The starting design is an 88-residue helical minibinder that lays its second and third helices against a mostly helical face of its target, a putative anti-sigma-factor antagonist from Alphaproteobacteria.

Target sequence: MSITLSVQSAGNVATVVVRGALTSDTQTAFKQQVEPVLSNPSVSKIKLDFSGLQSIEAASSGMLMFLSATAKSKNKSLGVSNANQQVLAVMHKANLGKVLEIA

Starting binder: MSEKEVDEVVEALMKEMGIELPKDLKWLFEFLKEYLREAEKNGAPVEDIIETMFMMVAAAMQLDEEEQDEKYEEVIKKIEKLIKKLSQ

Folding the sequences together gives this model.
Amino acid sequence: MSITLSVQSAGNVATVVVRGALTSDTQTAFKQQVEPVLSNPSVSKIKLDFSGLQSIEAASSGMLMFLSATAKSKNKSLGVSNANQQVLAVMHKANLGKVLEIA
Amino acid sequence: MSEKEVDEVVEALMKEMGIELPKDLKWLFEFLKEYLREAEKNGAPVEDIIETMFMMVAAAMQLDEEEQDEKYEEVIKKIEKLIKKLSQ
């Protein structure tokens, strides 16, 4: 199972379109691809578009929590949109809505 | 803090939250260390650092709100005490 990301920027907003599955095998690659966006000084708002994300392993929600904390430390907002029902259920159980915007 | 001290803090946190041999959670251990190093370097308040690390572990363990509430106070106190001891 793989994961691919496409980054689209409009002003200070970067939209990261995610395809595949977020698992213990793919989460490092996911983090590595998001990291440049988190470090980009022109970006203040990051939107993870999960419309192509088929599934998430529950433990990988800790990595999303890590990314949310990293964004906050850099004064950036992090949000998620278009997640399917399985992905939403995992994210809500992990209380990710407390630290990132879920649309 | 030194790398050994960072290891000690993160190991203590994971142990207090019920993770003893985290073979499937080695990535969490590395993420927590990365966060702790960066947050300390950036001067974040210790209380905020510990709370954030707690939330990362709770999410990875899929703890619900009640389980988090049960662990929160004691874990925060123990880890804060450890960090203060290491910072003498």

The binder's Trp27, Phe31, Tyr35, Met55 and Met56 cover a largely nonpolar patch that includes the target's Met63, Met65 and Phe66. Binder Glu34 forms a salt bridge with target Lys31, while binder Ala59 and Gln62 reach target Ser61 and Ala58, respectively. All structures and binding effects here are computed, not measured.

Each variant is compared with the reference, the best design so far. Mutations always refer to the binder.

## Variant 1: E34Y+M56Y+Q68Y

Besides its salt bridge, Glu34 touches target Phe66 and lies near target Glu35. Met56 rests on target Met65 and Phe66, and Gln68 grazes target Asn95. Three tyrosines bring a large predicted loss, with no reliable pose. The missing charge or added bulk could be responsible.

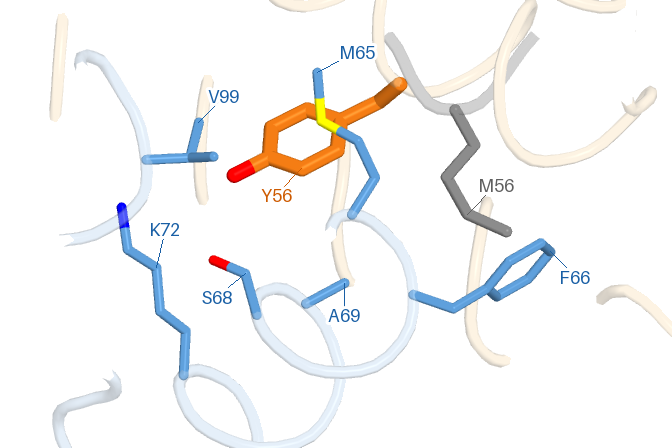
M56Y near target Met65 and Phe66, with the old side chain gray, the new one orange and target residues blue. Only one of the repeated predictions is pictured each time, with dashes for its possible hydrogen bonds; the text follows the consensus of the predictions, so the two can differ.

## Variant 2: E34K

This reverses the charge facing target Lys31 and Glu35. It is predicted to bind far worse and cannot be placed confidently. Pairing with Lys31 probably matters more than relieving repulsion from Glu35.

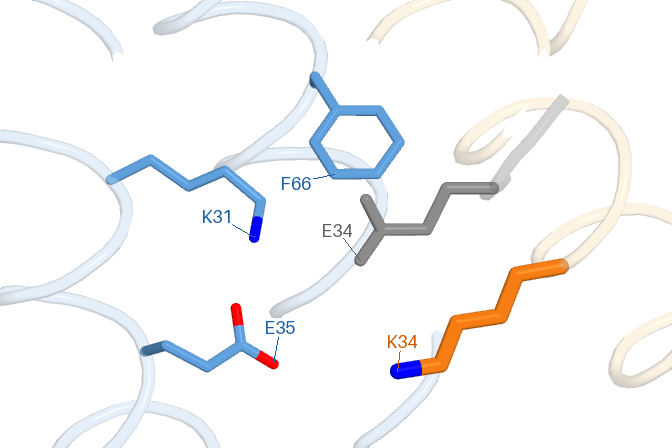
E34K beside target Lys31, Glu35 and Phe66.

## Variant 3: Q62V

Gln62 sits in a loop against target Ala58. Valine is far inferior by the score, and its pose is uncertain. A short, branched side chain may lack glutamine's reach.

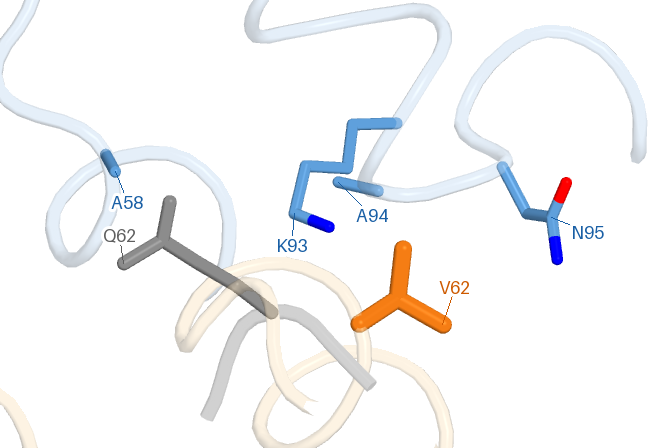
Q62V, overlaid on the reference pose, near target Ala58 and Lys93.

## Variant 4: E34F+M55W+A60L

Glu34 holds the salt bridge, Met55 touches target Met65, and Ala60 skims target Ala59, Ser61 and Gly62. The predicted loss is large, with no dependable pose. Crowding and the lost charge are both plausible causes.

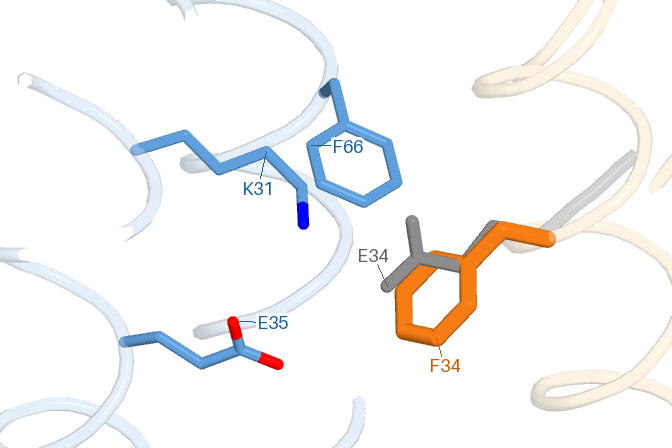
E34F, overlaid on the reference pose, near target Lys31, Glu35 and Phe66.

## Variant 5: A59S+L63D+E65D

Binder Ala59 makes a backbone hydrogen bond to target Ser61 and touches target Met65. Leu63 and Glu65 brush target Lys93 and Asn95, respectively. The combination is predicted to impair binding. Its placement is unreliable, so contacts cannot say why.

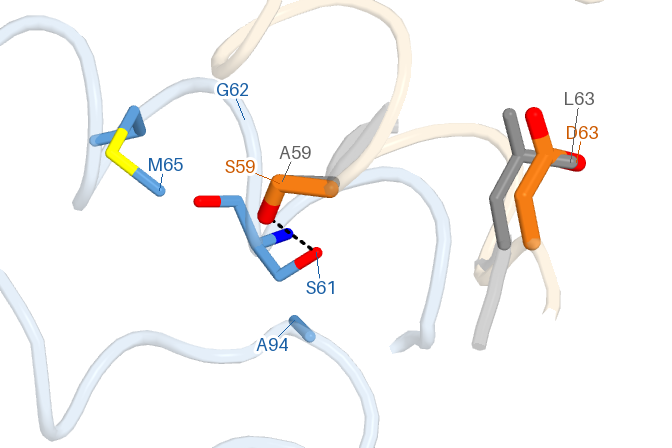
A59S and L63D near target Ser61, Met65 and Ala94.

## Variant 6: Y35E+A60W

Tyr35 lies against target Phe66 and Ala69, and Ala60 sits near target Gly62. This pair is predicted to bind much worse, without a trustworthy pose. A charge on the nonpolar patch and a large ring replacing alanine could each hurt.

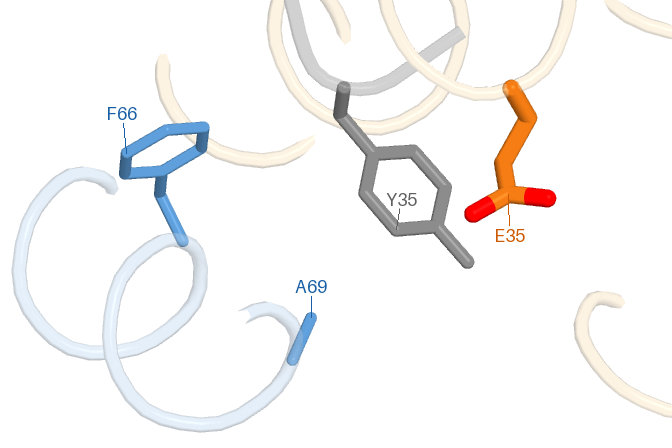
Y35E, overlaid on the reference pose, near target Phe66 and Ala69.

## Variant 7: E65I

Glu65 only grazes target Asn95. Predicted binding is essentially unchanged, and the reference stays. Isoleucine grazes the same residue, suggesting a peripheral position. Elsewhere, binder Gln62 gains target Lys93, while Trp27 loses some of its packing.

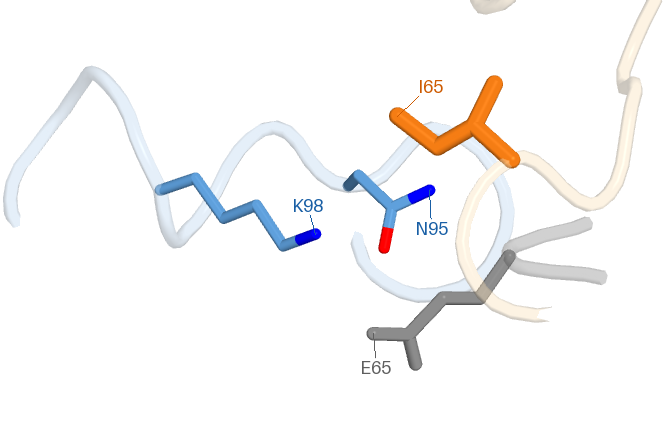
E65I near target Asn95 and Lys98.

## Variant 8: Q62Y

An aromatic ring replaces the glutamine beside target Ala58. The predicted loss is large, and no convincing pose emerges. Since valine also fared poorly, the site may need a slender, flexible polar side chain.

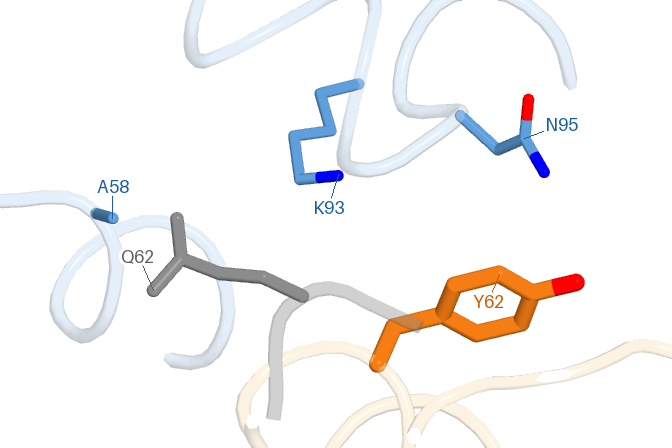
Q62Y, overlaid on the reference pose, near target Ala58, Lys93 and Asn95.

## Variant 9: E34R

Arginine replaces the acidic partner of target Lys31. The variant is far inferior by the score, with uncertain placement. Every substitution here has removed the negative charge, which points to the salt bridge as the likely requirement.

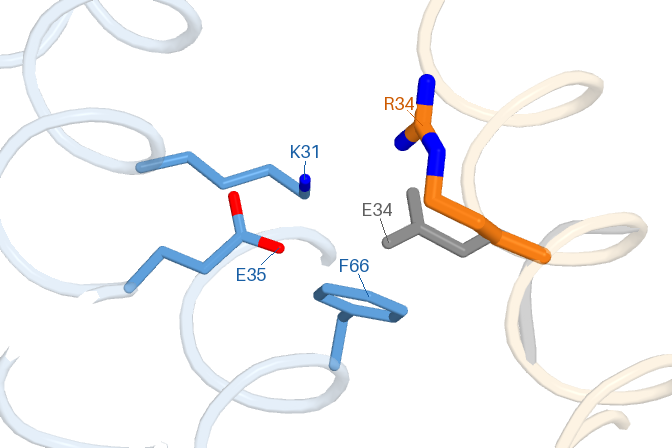
E34R, overlaid on the reference pose, near target Lys31, Glu35 and Phe66.

## Variant 10: F31L

Binder Phe31 nestles among target Lys31, Met63 and Phe66. Leucine is predicted to improve binding greatly, and this becomes the reference. It keeps the same partners, so contacts alone do not explain the gain, though a smaller nonpolar side chain may seat more easily. Binder Ala59 now presses against target Ser61 and Gln62 reaches target Lys93, while Trp27 leaves target Gly62 and Met63.

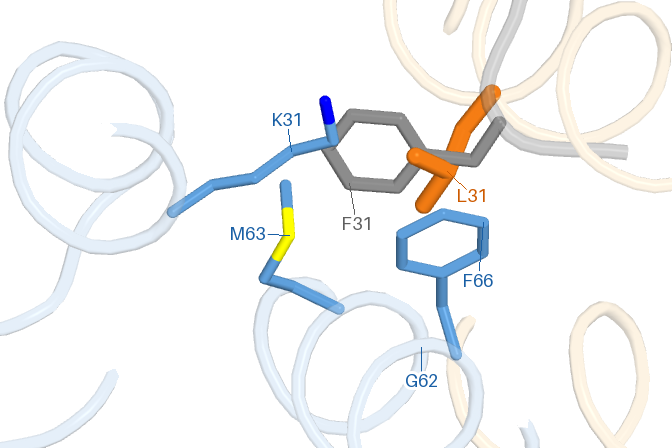
F31L among target Lys31, Met63 and Phe66.

## Variant 11: E38I+A44Q+E80K

None of the original residues touches the target consistently. Together the mutations give a predicted gain and are carried forward. Ile38 brushes target Thr70 and Ser73, Gln44 hydrogen-bonds to Ser73, and Lys80 has no lasting contact. Binder Asn42 also bonds to the Ser73 backbone, Trp27 regains target Gly62, and Gln62 loses target Lys93. Extending the interface toward Ser73 may help, but no single mutation can be credited.

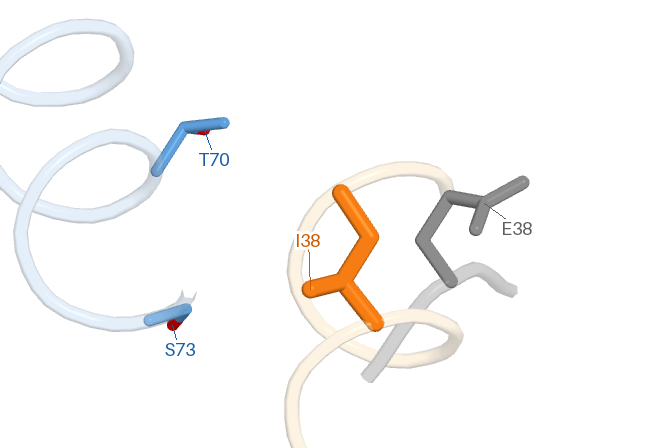
E38I near target Thr70 and Ser73.

## Variant 12: A60Q

Ala60 lightly touches target Ala59 and Gly62. Glutamine is predicted to bind far worse. It settles against target Ala59, and binder Trp27 loses that contact, suggesting that a longer side chain competes with the tryptophan for space.

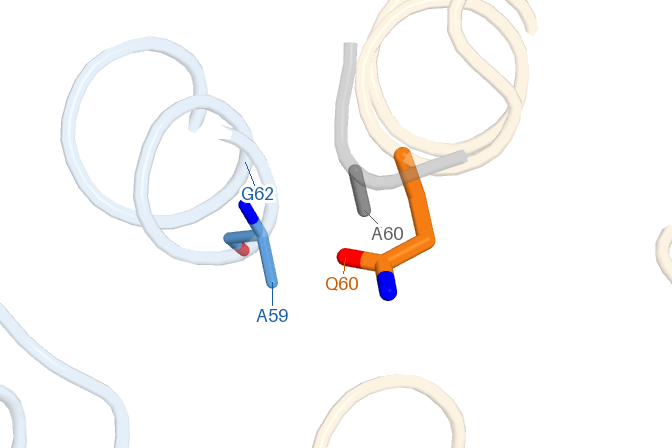
A60Q beside target Ala59 and Gly62.

## Variant 13: Y35F+Q44N+A60E

Tyr35 covers target Phe66 and Ala69, Gln44 bonds to target Ser73, and Ala60 lies by target Gly62. The result is a large predicted loss with no reliable pose. Enlarging Ala60 is a suspect, but the missing hydroxyl or shorter amide may contribute.

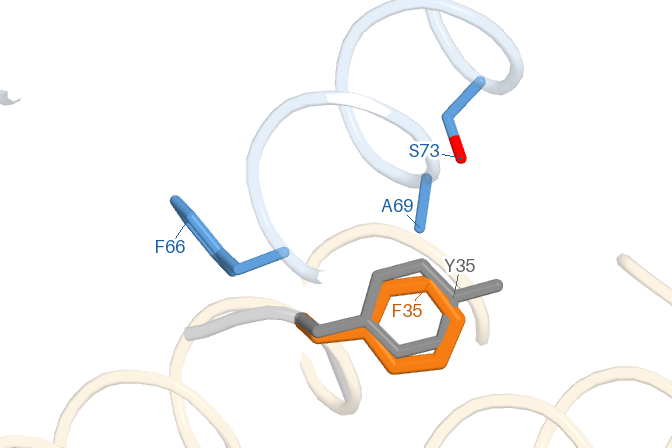
Y35F, overlaid on the reference pose, near target Phe66, Ala69 and Ser73.

## Variant 14: M55N+M56I

Both methionines touch target Met65, and Met56 also meets target Phe66. The pair is superior by the score and joins the reference. Asn55 and Ile56 keep those partners, while binder Gln62 gains a hydrogen bond to the target's Ala58 backbone and Trp27 loses target Gly62. Shorter side chains may let the third helix fit better, though their effects are not separated.

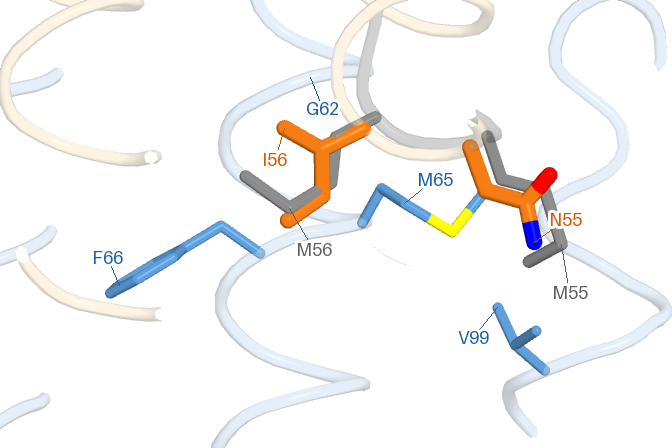
M55N and M56I near target Met65 and Phe66.

## Variant 15: Q62V

Gln62 now both touches and hydrogen-bonds to target Ala58. Valine is predicted to impair binding severely, leaving the pose unresolved. It has neither the length nor the amide of glutamine, which probably matters in both backgrounds.

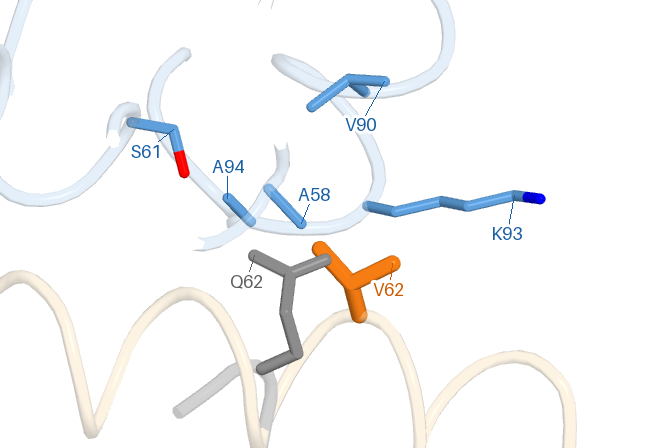
Q62V near target Ala58, Ser61 and Lys93.

## Variant 16: Y35H

Tyr35 spans target Phe66 and Ala69. Histidine is predicted to bind worse. It keeps Phe66 but loses Ala69, and binder Asn42 loses its bond to target Ser73. The smaller, more polar ring likely covers this surface less well.

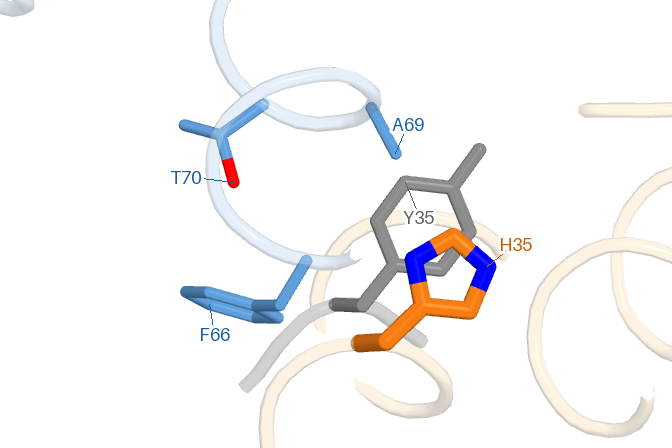
Y35H near target Phe66, Ala69 and Thr70.

## Variant 17: E40I+Q62V+I76M

Glu40 and Ile76 make no steady contact, whereas Gln62 holds target Ala58. The variant is far inferior by the score. The binder shifts, leaving Val62 just grazing target Lys93. Binder Trp27 loses target Ala59, and binder Ala59 loses target Met65. Given its results alone, Q62V is the likely cause.

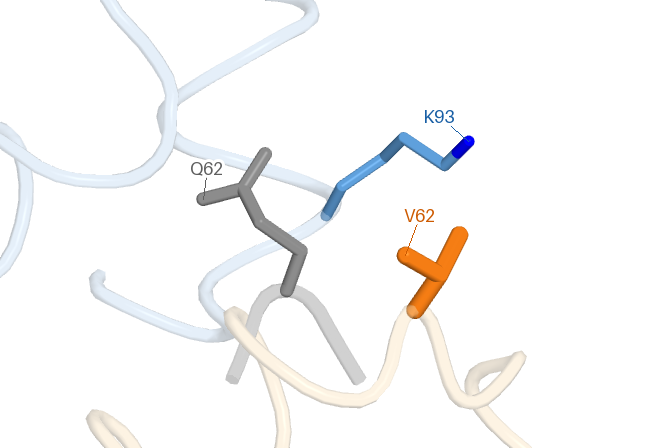
Q62V near target Lys93, with the reference binder overlaid on the new pose.

## Variant 18: L25K+N42A+S87K

Leu25 and Ser87 have no lasting target contacts, while Asn42 bonds to the target's Ser73 backbone. Predicted binding is about the same, so the reference stands. Ala42 only brushes Ser73, and neither lysine engages the target. The hydrogen bond seems dispensable, unless the lysines offset its loss.

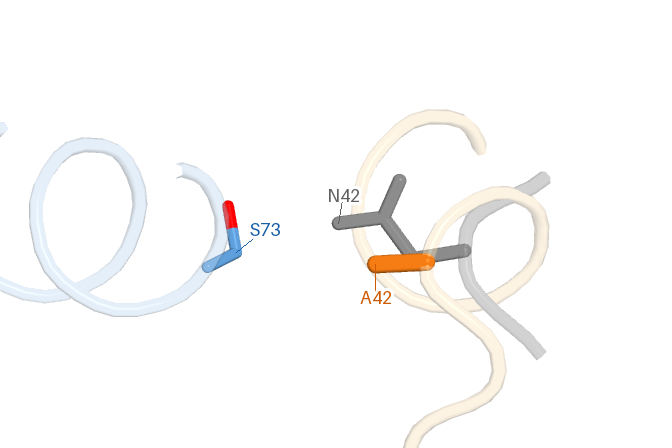
N42A beside target Ser73.

## What the target wants

The best design is variant 14, carrying F31L+E38I+A44Q+M55N+M56I+E80K. It is predicted to bind far better than the start, with a confidently modelled interface.

Final binder: MSEKEVDEVVEALMKEMGIELPKDLKWLFELLKEYLRIAEKNGQPVEDIIETMFNIVAAAMQLDEEEQDEKYEEVIKKIKKLIKKLSQ

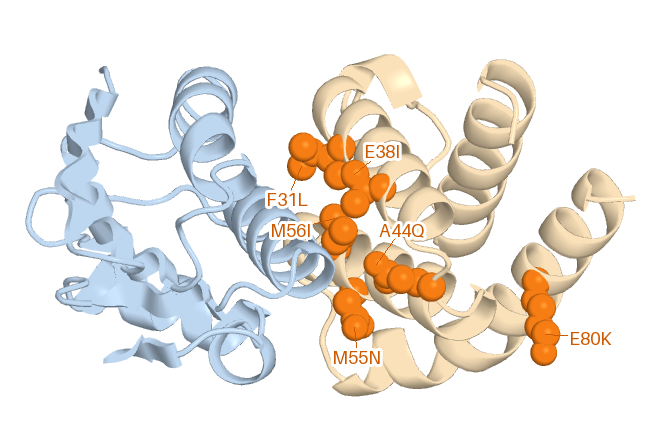
The final complex, with the target pale blue, the binder pale orange and the mutated side chains as orange spheres.

The predictions favor moderately sized nonpolar side chains against the target's Met63, Met65 and Phe66. On the binder, that means leucine at 31, the clearest single gain, and isoleucine at 56, tested only together with Asn55. Binder Tyr35 supplies a ring that spans target Phe66 and Ala69. Binder Trp27, never mutated, rests on target Gln27 and Ala59, and binder Ala59 fits against target Ser61 and Met65.

Around this core, the predictions favor glutamate at binder position 34 to pair with target Lys31, and glutamine at 62 to reach target Ala58. Contacts near target Ser73 may help, although Asn42 appears optional, and binder position 65 tolerates isoleucine. They argue against a positive charge at 34, histidine at 35, valine or tyrosine at 62, and enlarging Ala60, where every variant with a bigger side chain showed a large predicted loss.